# Side-chain variants of a minibinder against the NUDIX enzyme YjhB

The target was YjhB, an ADP-ribose pyrophosphatase of the NUDIX family from Actinomycetes; the sequence used may represent one domain of the protein.

Target sequence: MRDEIRALVKALTPGDELEARHRETALAWLAGTVDIFRRVKPRTPSPHLVAYFLLRDETDGAVLLVDHRKAGMWLPSGGHVEPGEDPARTVRREMVEELGVPAVFAPALGERPAFLTVTETVGPPEERHTDVSLWYVLTGSRDQKLIPDPAEFRSVRWWTPAEVAAALPGTVEPHLGRMLAKLSRG

The starting minibinder, 89 residues long: SFDDDPDLDPEGFGGFLTVDEIREMIKKIKNPDLREKFEKQAKKLLRQYKSLKKEFPGDEKFLRREGKQLAAFLRYYYALLLDLEKREQ

This is the structural model for those sequences.
């Protein structure tokens, strides 16, 4: 599994200098680590592998975000990659768990990640850890019926790229604007 | 637990996937963490269907279509969890 994840990270073409640095950090971690999976909640071991995904409405590039109860900001949907799971399977599983319906990967990318971040989570110090996050794009539409999990989210909302760009710091996931800019360049 | 919930409609998703069939699926998942995930999802989708029945009473064509789709979603999730369980072994 580690070698498969390393191949996915190597195949990413960075969209900016920060993604290039995150890619190098992730590759160094994958070369030295014996375990890429969270084994003990909330954070052990750190770093560990996460898959984020965005439902994207092709009409204007709007993406679905979730108002996560603990984070205090709008995040992509996603979750931890479970032992024995590749990240695309994580996306398929988490889409059902969080939004209640099967995932449909965007045809241009398929089951390949579009973006990579290496970030420290927010929250109580005993829960803080580093996520190595692979970001996926799913086909979506504003009229799509979803079954969000109210135990995890206050609500879900579609955000246009312009709304994300205009958002005050701390309102949305801090790397989301970079992800959307990368997707707009093709 | 799912087995102990007396409020579940035995027909489940309008007969396309019954509560008894869901109970059999739960029994086949050996990993307790994955079983709990499946139980949570099954209850969530059953509540959604119950809510649709309350919102659209008497719209039998719509409710059959939605029940069939929700049953298919739960079967899809079941297959994902069984595959994950096999990969962990």
């Amino acid at each position: 599994m580690r070698d498969e994840i390393r191949a996915l990270v190597k195949a990413l073409t960075p969209g900016d200098e920060l993604e290039a640095r995150h890619r190098e950090t992730a590759l160094a971690w994958l070369a030295g680590t014996v375990d890429i999976f969270r084994r003990v909640k909330p954070r052990t071991p750190s770093p560990h592998l996460v898959a984020y995904f965005l439902l994207r409405d092709e009409t204007d590039g709007a993406v679905l975000l979730v108002d996560h109860r603990k984070a205090g900001m709008w995040l992509p949907s996603g979750g931890h990659v479970e032992p024995g799971e590749d990240p695309a399977r994580t996306v398929r599983r988490e889409m059902v768990e969080e939004l209640g319906v099967p995932a449909v990967f965007a045809p241009a990318l398929g089951e390949r990640p579009a973006f990579l971040t290496v970030t420290e989570t927010v929250g109580p110090p005993e829960e803080r850890h580093t996520d190595v996050s692979l970001w996926y794009v799913l086909t979506g539409s504003r009229d799509q019926k979803l079954i969000p999990d109210p135990a995890e989210f206050r609500s879900v909302r579609w955000w246009t790229p312009a709304e994300v760009a205009a958002a005050l710091p701390g309102t949305v996931e801090p790397h989301l604007g970079r992800m959307l800019a990368k997707l707009s360049r093709g | 637990s799912f087995d102990d919930d007396p409020d579940l409609d035995p027909e489940g998703f309008g007969g396309f996937l019954t509560v008894d069939e869901i109970r059999e699926m739960i029994k086949k998942i050996k990993n307790p963490d994955l079983r709990e995930k499946f139980e949570k999802q099954a209850k969530k989708l059953l509540r959604q269907y119950k809510s649709l029945k309350k919102e659209f009473p008497g719209d039998e064509k719509f409710l059959r279509r939605e029940g069939k789709q929700l049953a298919a979603f739960l079967r899809y999730y079941y297959a994902l969890l069984l595959d994950l369980e096999k990969r962990e072994q």

The site centered on a target helix where V96 lay among the charged side chains of R89, R92, R93 and E97. Loops supplied the rest: E82 to D86 before the helix, G100 to P102 after it, and a later stretch carrying I147, D149 and E152. The binder faced this surface with its second and third helices. Nothing was measured at the bench, and all structures and effects on binding are a model's predictions.

## The tyrosines over the target helix

The first design carried K44→Y/Y76→F. In the starting binder, K44 on helix 2 formed a salt bridge with target D149 and a hydrogen bond to the backbone of target E97. Y76 on helix 3 hydrogen-bonded to target R92 and lay against V96 and P102. The pair scored far below the start. The variant could not be placed on the target with confidence, so there were no new contacts to read. Both mutations removed polar groups that had been in use, and either could have been responsible.

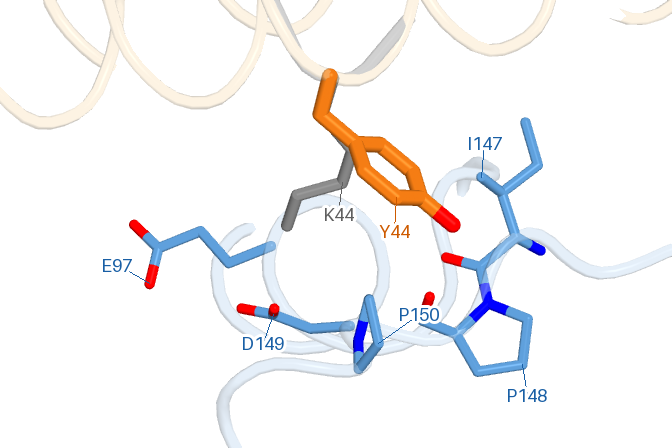
Binder K44→Y laid onto the earlier pose near target E97, I147 and D149, with the old side chain gray, the new one orange and target residues blue. Dashes in these pictures mark polar contacts in a single prediction; the text follows the consensus of the predictions, so the two can differ.

The next design, also made from the start, was Y76→W/Y77→N. Alongside Y76 and its bond to target R92, binder Y77 rested on target V96 and E97 and hydrogen-bonded to the latter. This combination was predicted to be strongly deleterious. Again no reliable pose emerged, and the effect of a larger ring at one position could not be separated from the loss of a ring at the other.

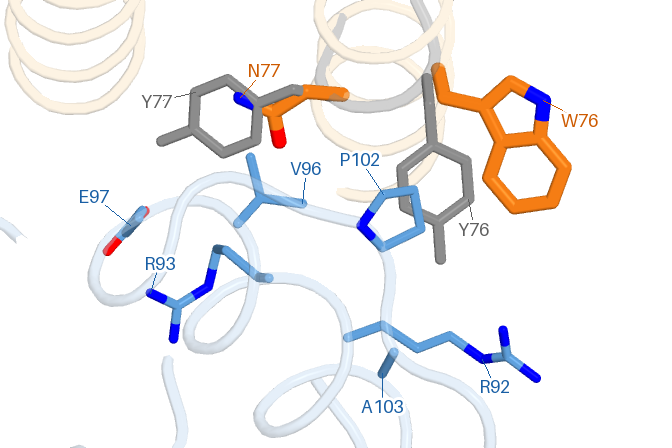
Binder Y76→W/Y77→N superimposed on the earlier pose, with target R92, V96, E97 and P102.

Y76→F was then made alone, keeping the ring that lay on target V96 and P102 and removing the hydroxyl that reached R92. It scored far below the starting design, with no dependable binding geometry. Since only an oxygen had gone, the hydrogen bond to the arginine was probably important. This mutation could have accounted for the first result by itself, which left the effect of K44→Y unknown.

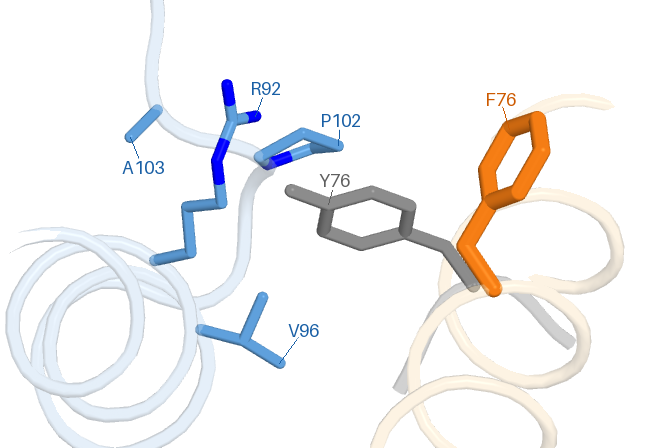
Binder Y76→F laid onto the earlier pose beside target R92, V96 and P102.

Y77→N was likewise made singly, putting a short amide in place of the ring that covered target V96 and E97. The prediction was strongly deleterious, and the binder's placement was uncertain. Asparagine can form hydrogen bonds, but it was probably too short to reach the glutamate and too polar to cover the valine. The start remained the best design so far.

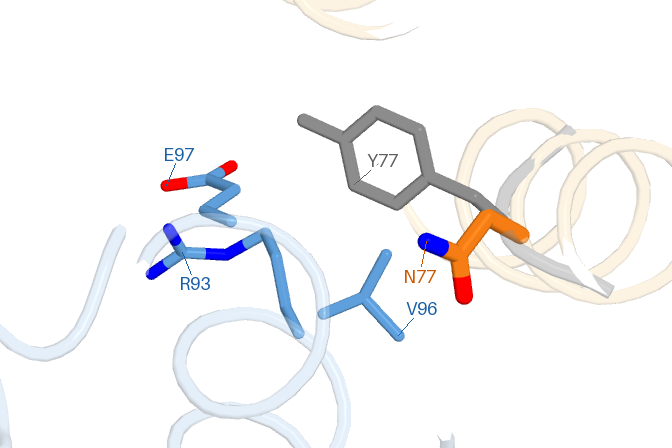
Binder Y77→N in the earlier pose, facing target R93, V96 and E97.

## Facing the loops beyond the target helix

F73→T changed a helix 3 residue whose ring had leaned on target V101 and P102. This design scored far above the start, and the mutation was carried forward. The threonine touched target V96 instead, while binder K44 lost its packing against target D149. Threonine is not a particularly good helix former, so fit seemed the likelier explanation: the phenyl ring may have crowded the loop, where a compact side chain could settle beside the valine.

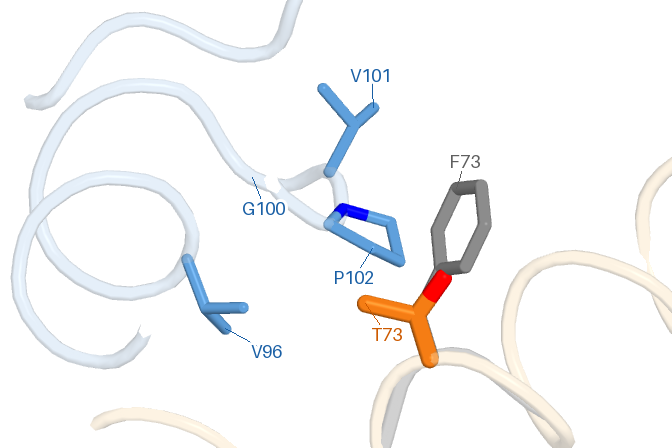
Binder F73→T with target V96, G100, V101 and P102.

On that background, E66→G removed a helix 3 side chain that only grazed target K145. The result scored below the best design so far. Glycine made no persistent contact with the target. Its flexibility may have destabilized the helix, and a weak attraction between glutamate and lysine may also have been lost.

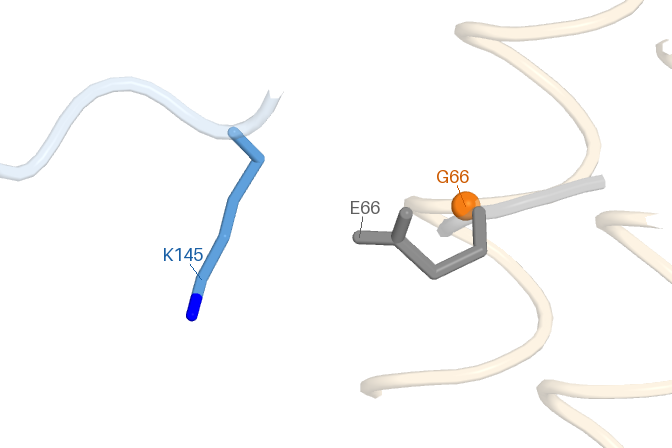
Binder E66→G near target K145.

On helix 2, Q48→H replaced a glutamine that lay against target I147. The mutation was predicted to be beneficial and joined T73 in the best design so far. Histidine touched the same isoleucine, so the contacts alone did not explain the gain. A flat ring with fewer rotatable bonds may have offered a better packing surface.

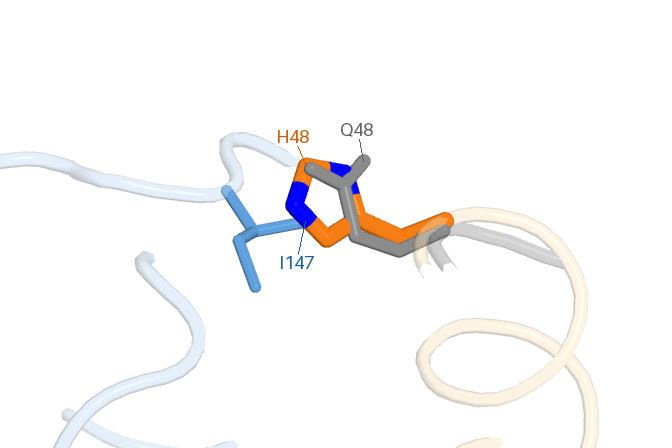
Binder Q48→H beside target I147.

## Along the face of binder helix 3

L81→W enlarged a binder leucine that made only glancing contact with target R93. It scored far below the best design so far. The tryptophan did lie against R93, as binder Y77 now did, and binder L84 gained contact with target G84. However, the salt bridge from binder K37 to target E97 disappeared, as did the packing of binder L84 on target E82 and of binder R87 on target R89. The bulky indole seemed to have won its contact by disturbing its neighbors.

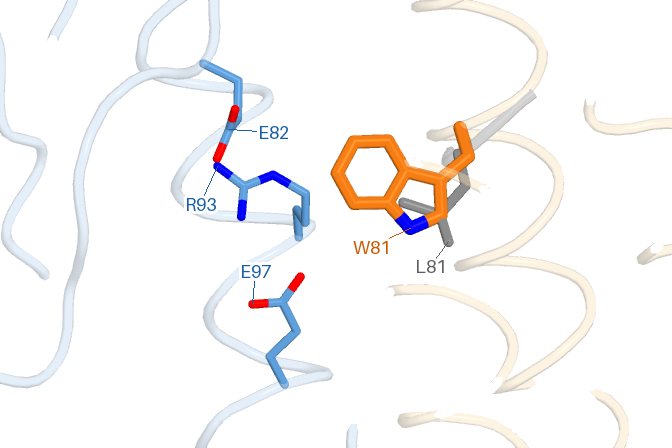
Binder L81→W among target E82, R93 and E97.

L70→A trimmed a binder leucine that just brushed target I147. This was predicted to be neutral, and the leucine stayed. Alanine had no lasting contact with the target, which suggested that the original one contributed little. Unlike the glycine tried at binder position 66, alanine also suits a helix well.

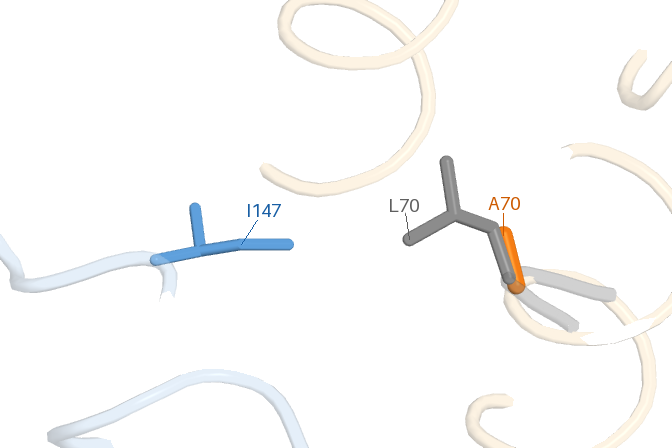
Binder L70→A near target I147.

L80→S altered a binder leucine that, in the best design so far, rested against target R92 and R93. The mutation was predicted to be highly deleterious. Serine scarcely reached R93, and new packing between binder Y76 and target R92 did not compensate. Arginine has a hydrocarbon stem beneath its charged tip, and the leucine had probably covered those stems in a way a small polar residue could not.

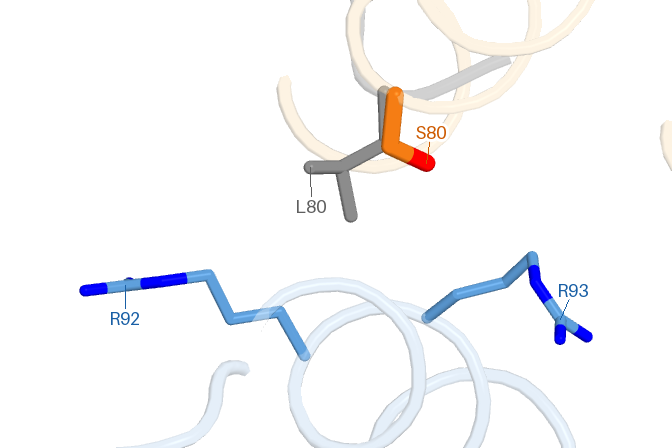
Binder L80→S opposite target R92 and R93.

With D83→Y, an aromatic ring replaced the binder aspartate that formed a salt bridge with target R89. The design scored about level with the best so far and was not kept. Tyrosine packed against R89, while binder R87 left that like-charged neighbor and hydrogen-bonded to the backbone of target G84. These changes may have roughly repaid the lost salt bridge.

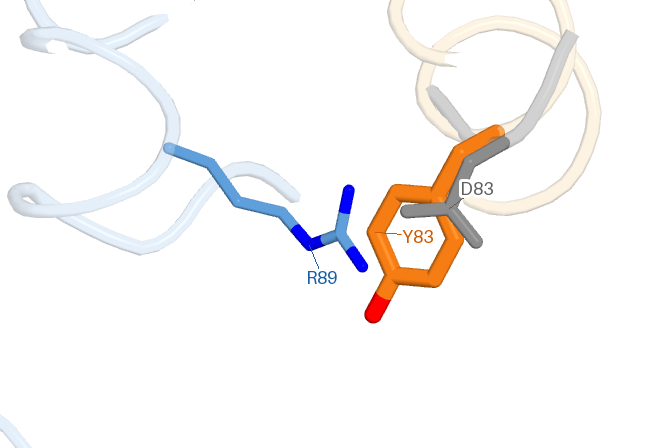
Binder D83→Y with target R89.

## Binder helix 2 and the end of helix 3

K37→H changed the binder lysine that paired with target E97 while sitting close to the positive charge of target R93. The variant scored far below the best design so far, and no trustworthy pose was found. Histidine is shorter and mostly uncharged at neutral pH, so it probably could not maintain the salt bridge. Any relief from repulsion by the arginine appeared to count for much less.

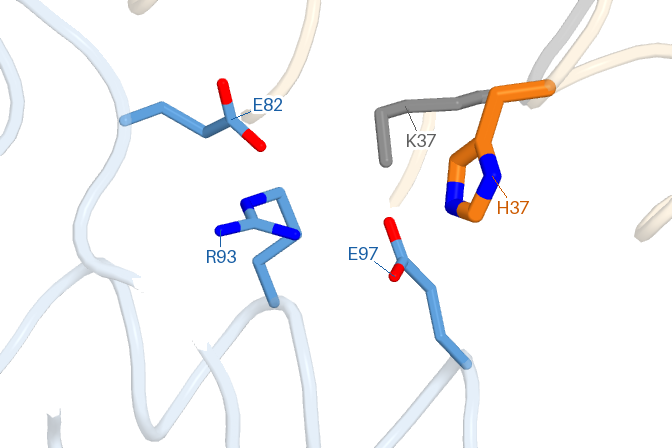
Binder K37→H laid onto the earlier pose, with target E82, R93 and E97.

H48→Y put a larger ring where the binder histidine met target I147. The predicted effect was neutral, so histidine was retained. Tyrosine lay on the same isoleucine. With histidine above glutamine and tyrosine about equal to histidine, the position seemed to favor a ring without needing imidazole in particular.

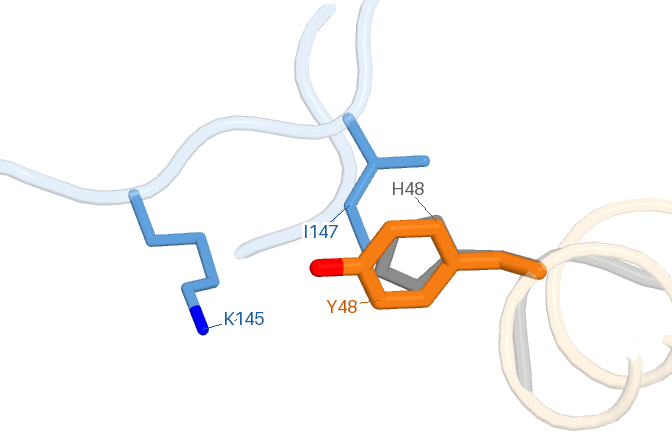
Binder H48→Y beside target K145 and I147.

K40→R/Q41→Y changed adjacent binder residues. K40 at this stage only skimmed target D149 and E152, whereas Q41 lay on target V96 and hydrogen-bonded to its backbone. Together the mutations were predicted to be strongly deleterious. The arginine found no stable partner. The tyrosine kept a backbone hydrogen bond to V96 and covered both V96 and E97, but binder T73 lost its contact with V96. Crowding around the valine was a plausible cause, although neither mutation was tested alone.

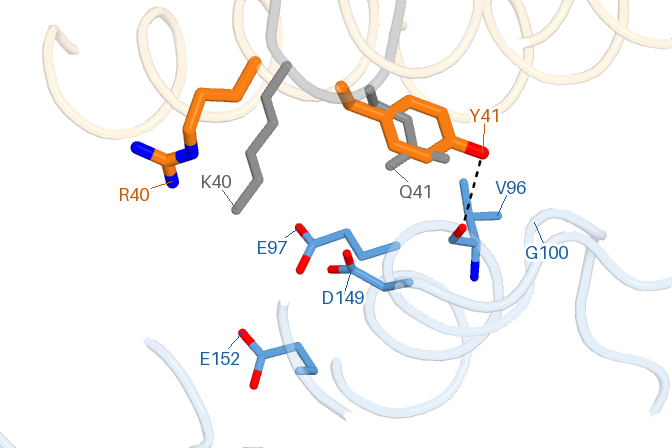
Binder K40→R/Q41→Y with target V96, E97, D149 and E152.

Q41→V/E88→Q combined mutations on the two helices. Binder Q41 had its packing and backbone hydrogen bond at target V96, and binder E88, at the end of helix 3, touched target P83. The pair scored above the best design so far, and both mutations were kept. V41 gave up the hydrogen bond and rested against target E97, while Q88 hydrogen-bonded to the backbone of target P83. A compact valine may have fitted well beside the target helix, and glutamine can donate a hydrogen bond to a carbonyl, which charged glutamate cannot. The gain could not be assigned to either mutation separately.

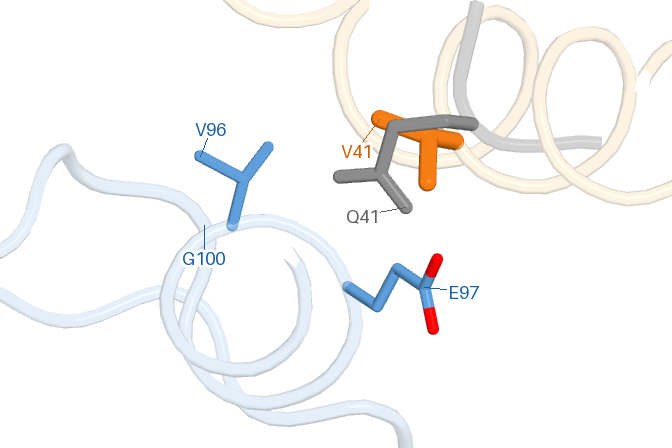
Binder Q41→V with target V96, E97 and G100.

## The whole interface

The best design overall carried Q41→V/Q48→H/F73→T/E88→Q. It scored far above the start, and its interface was predicted with confidence.

Its sequence: SFDDDPDLDPEGFGGFLTVDEIREMIKKIKNPDLREKFEKVAKKLLRHYKSLKKEFPGDEKFLRREGKQLAATLRYYYALLLDLEKRQQ

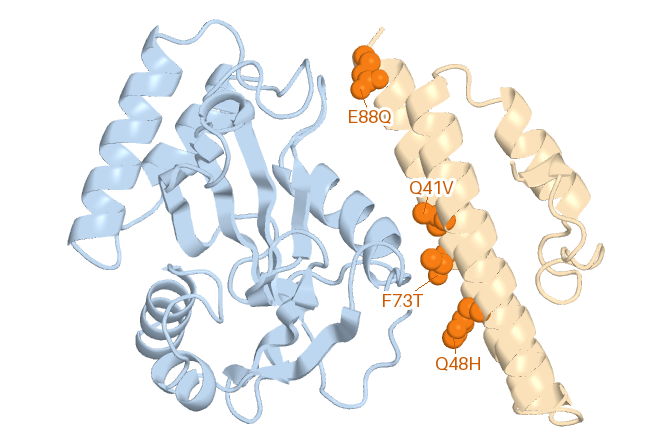
The final complex, with the target pale blue, the binder pale orange and the side chains that differ from the start as orange spheres.

The predictions favored a binder that covered target V96 while engaging the charged residues around it. Binder Y76 and Y77 did both, hydrogen-bonding to target R92 and E97 respectively. Binder L80 supplied a hydrophobic surface against target R92, and binder K37 a long, positive side chain for target E97. The single substitution tried at each of these positions was predicted to be very costly.

Around that center, the predictions preferred compact threonine to phenylalanine at binder position 73, and a ring at position 48 against target I147. Valine at binder position 41 and glutamine at 88 were favored as a pair. There was more latitude at binder positions 70 and 83, which accepted alanine and tyrosine respectively.

The predictions argued against removing the hydroxyl of binder Y76, shortening the other central side chains, or placing glycine at position 66 in helix 3. They also disfavored tryptophan at binder position 81 and the larger pair at 40 and 41, where new modelled contacts came at the expense of existing ones.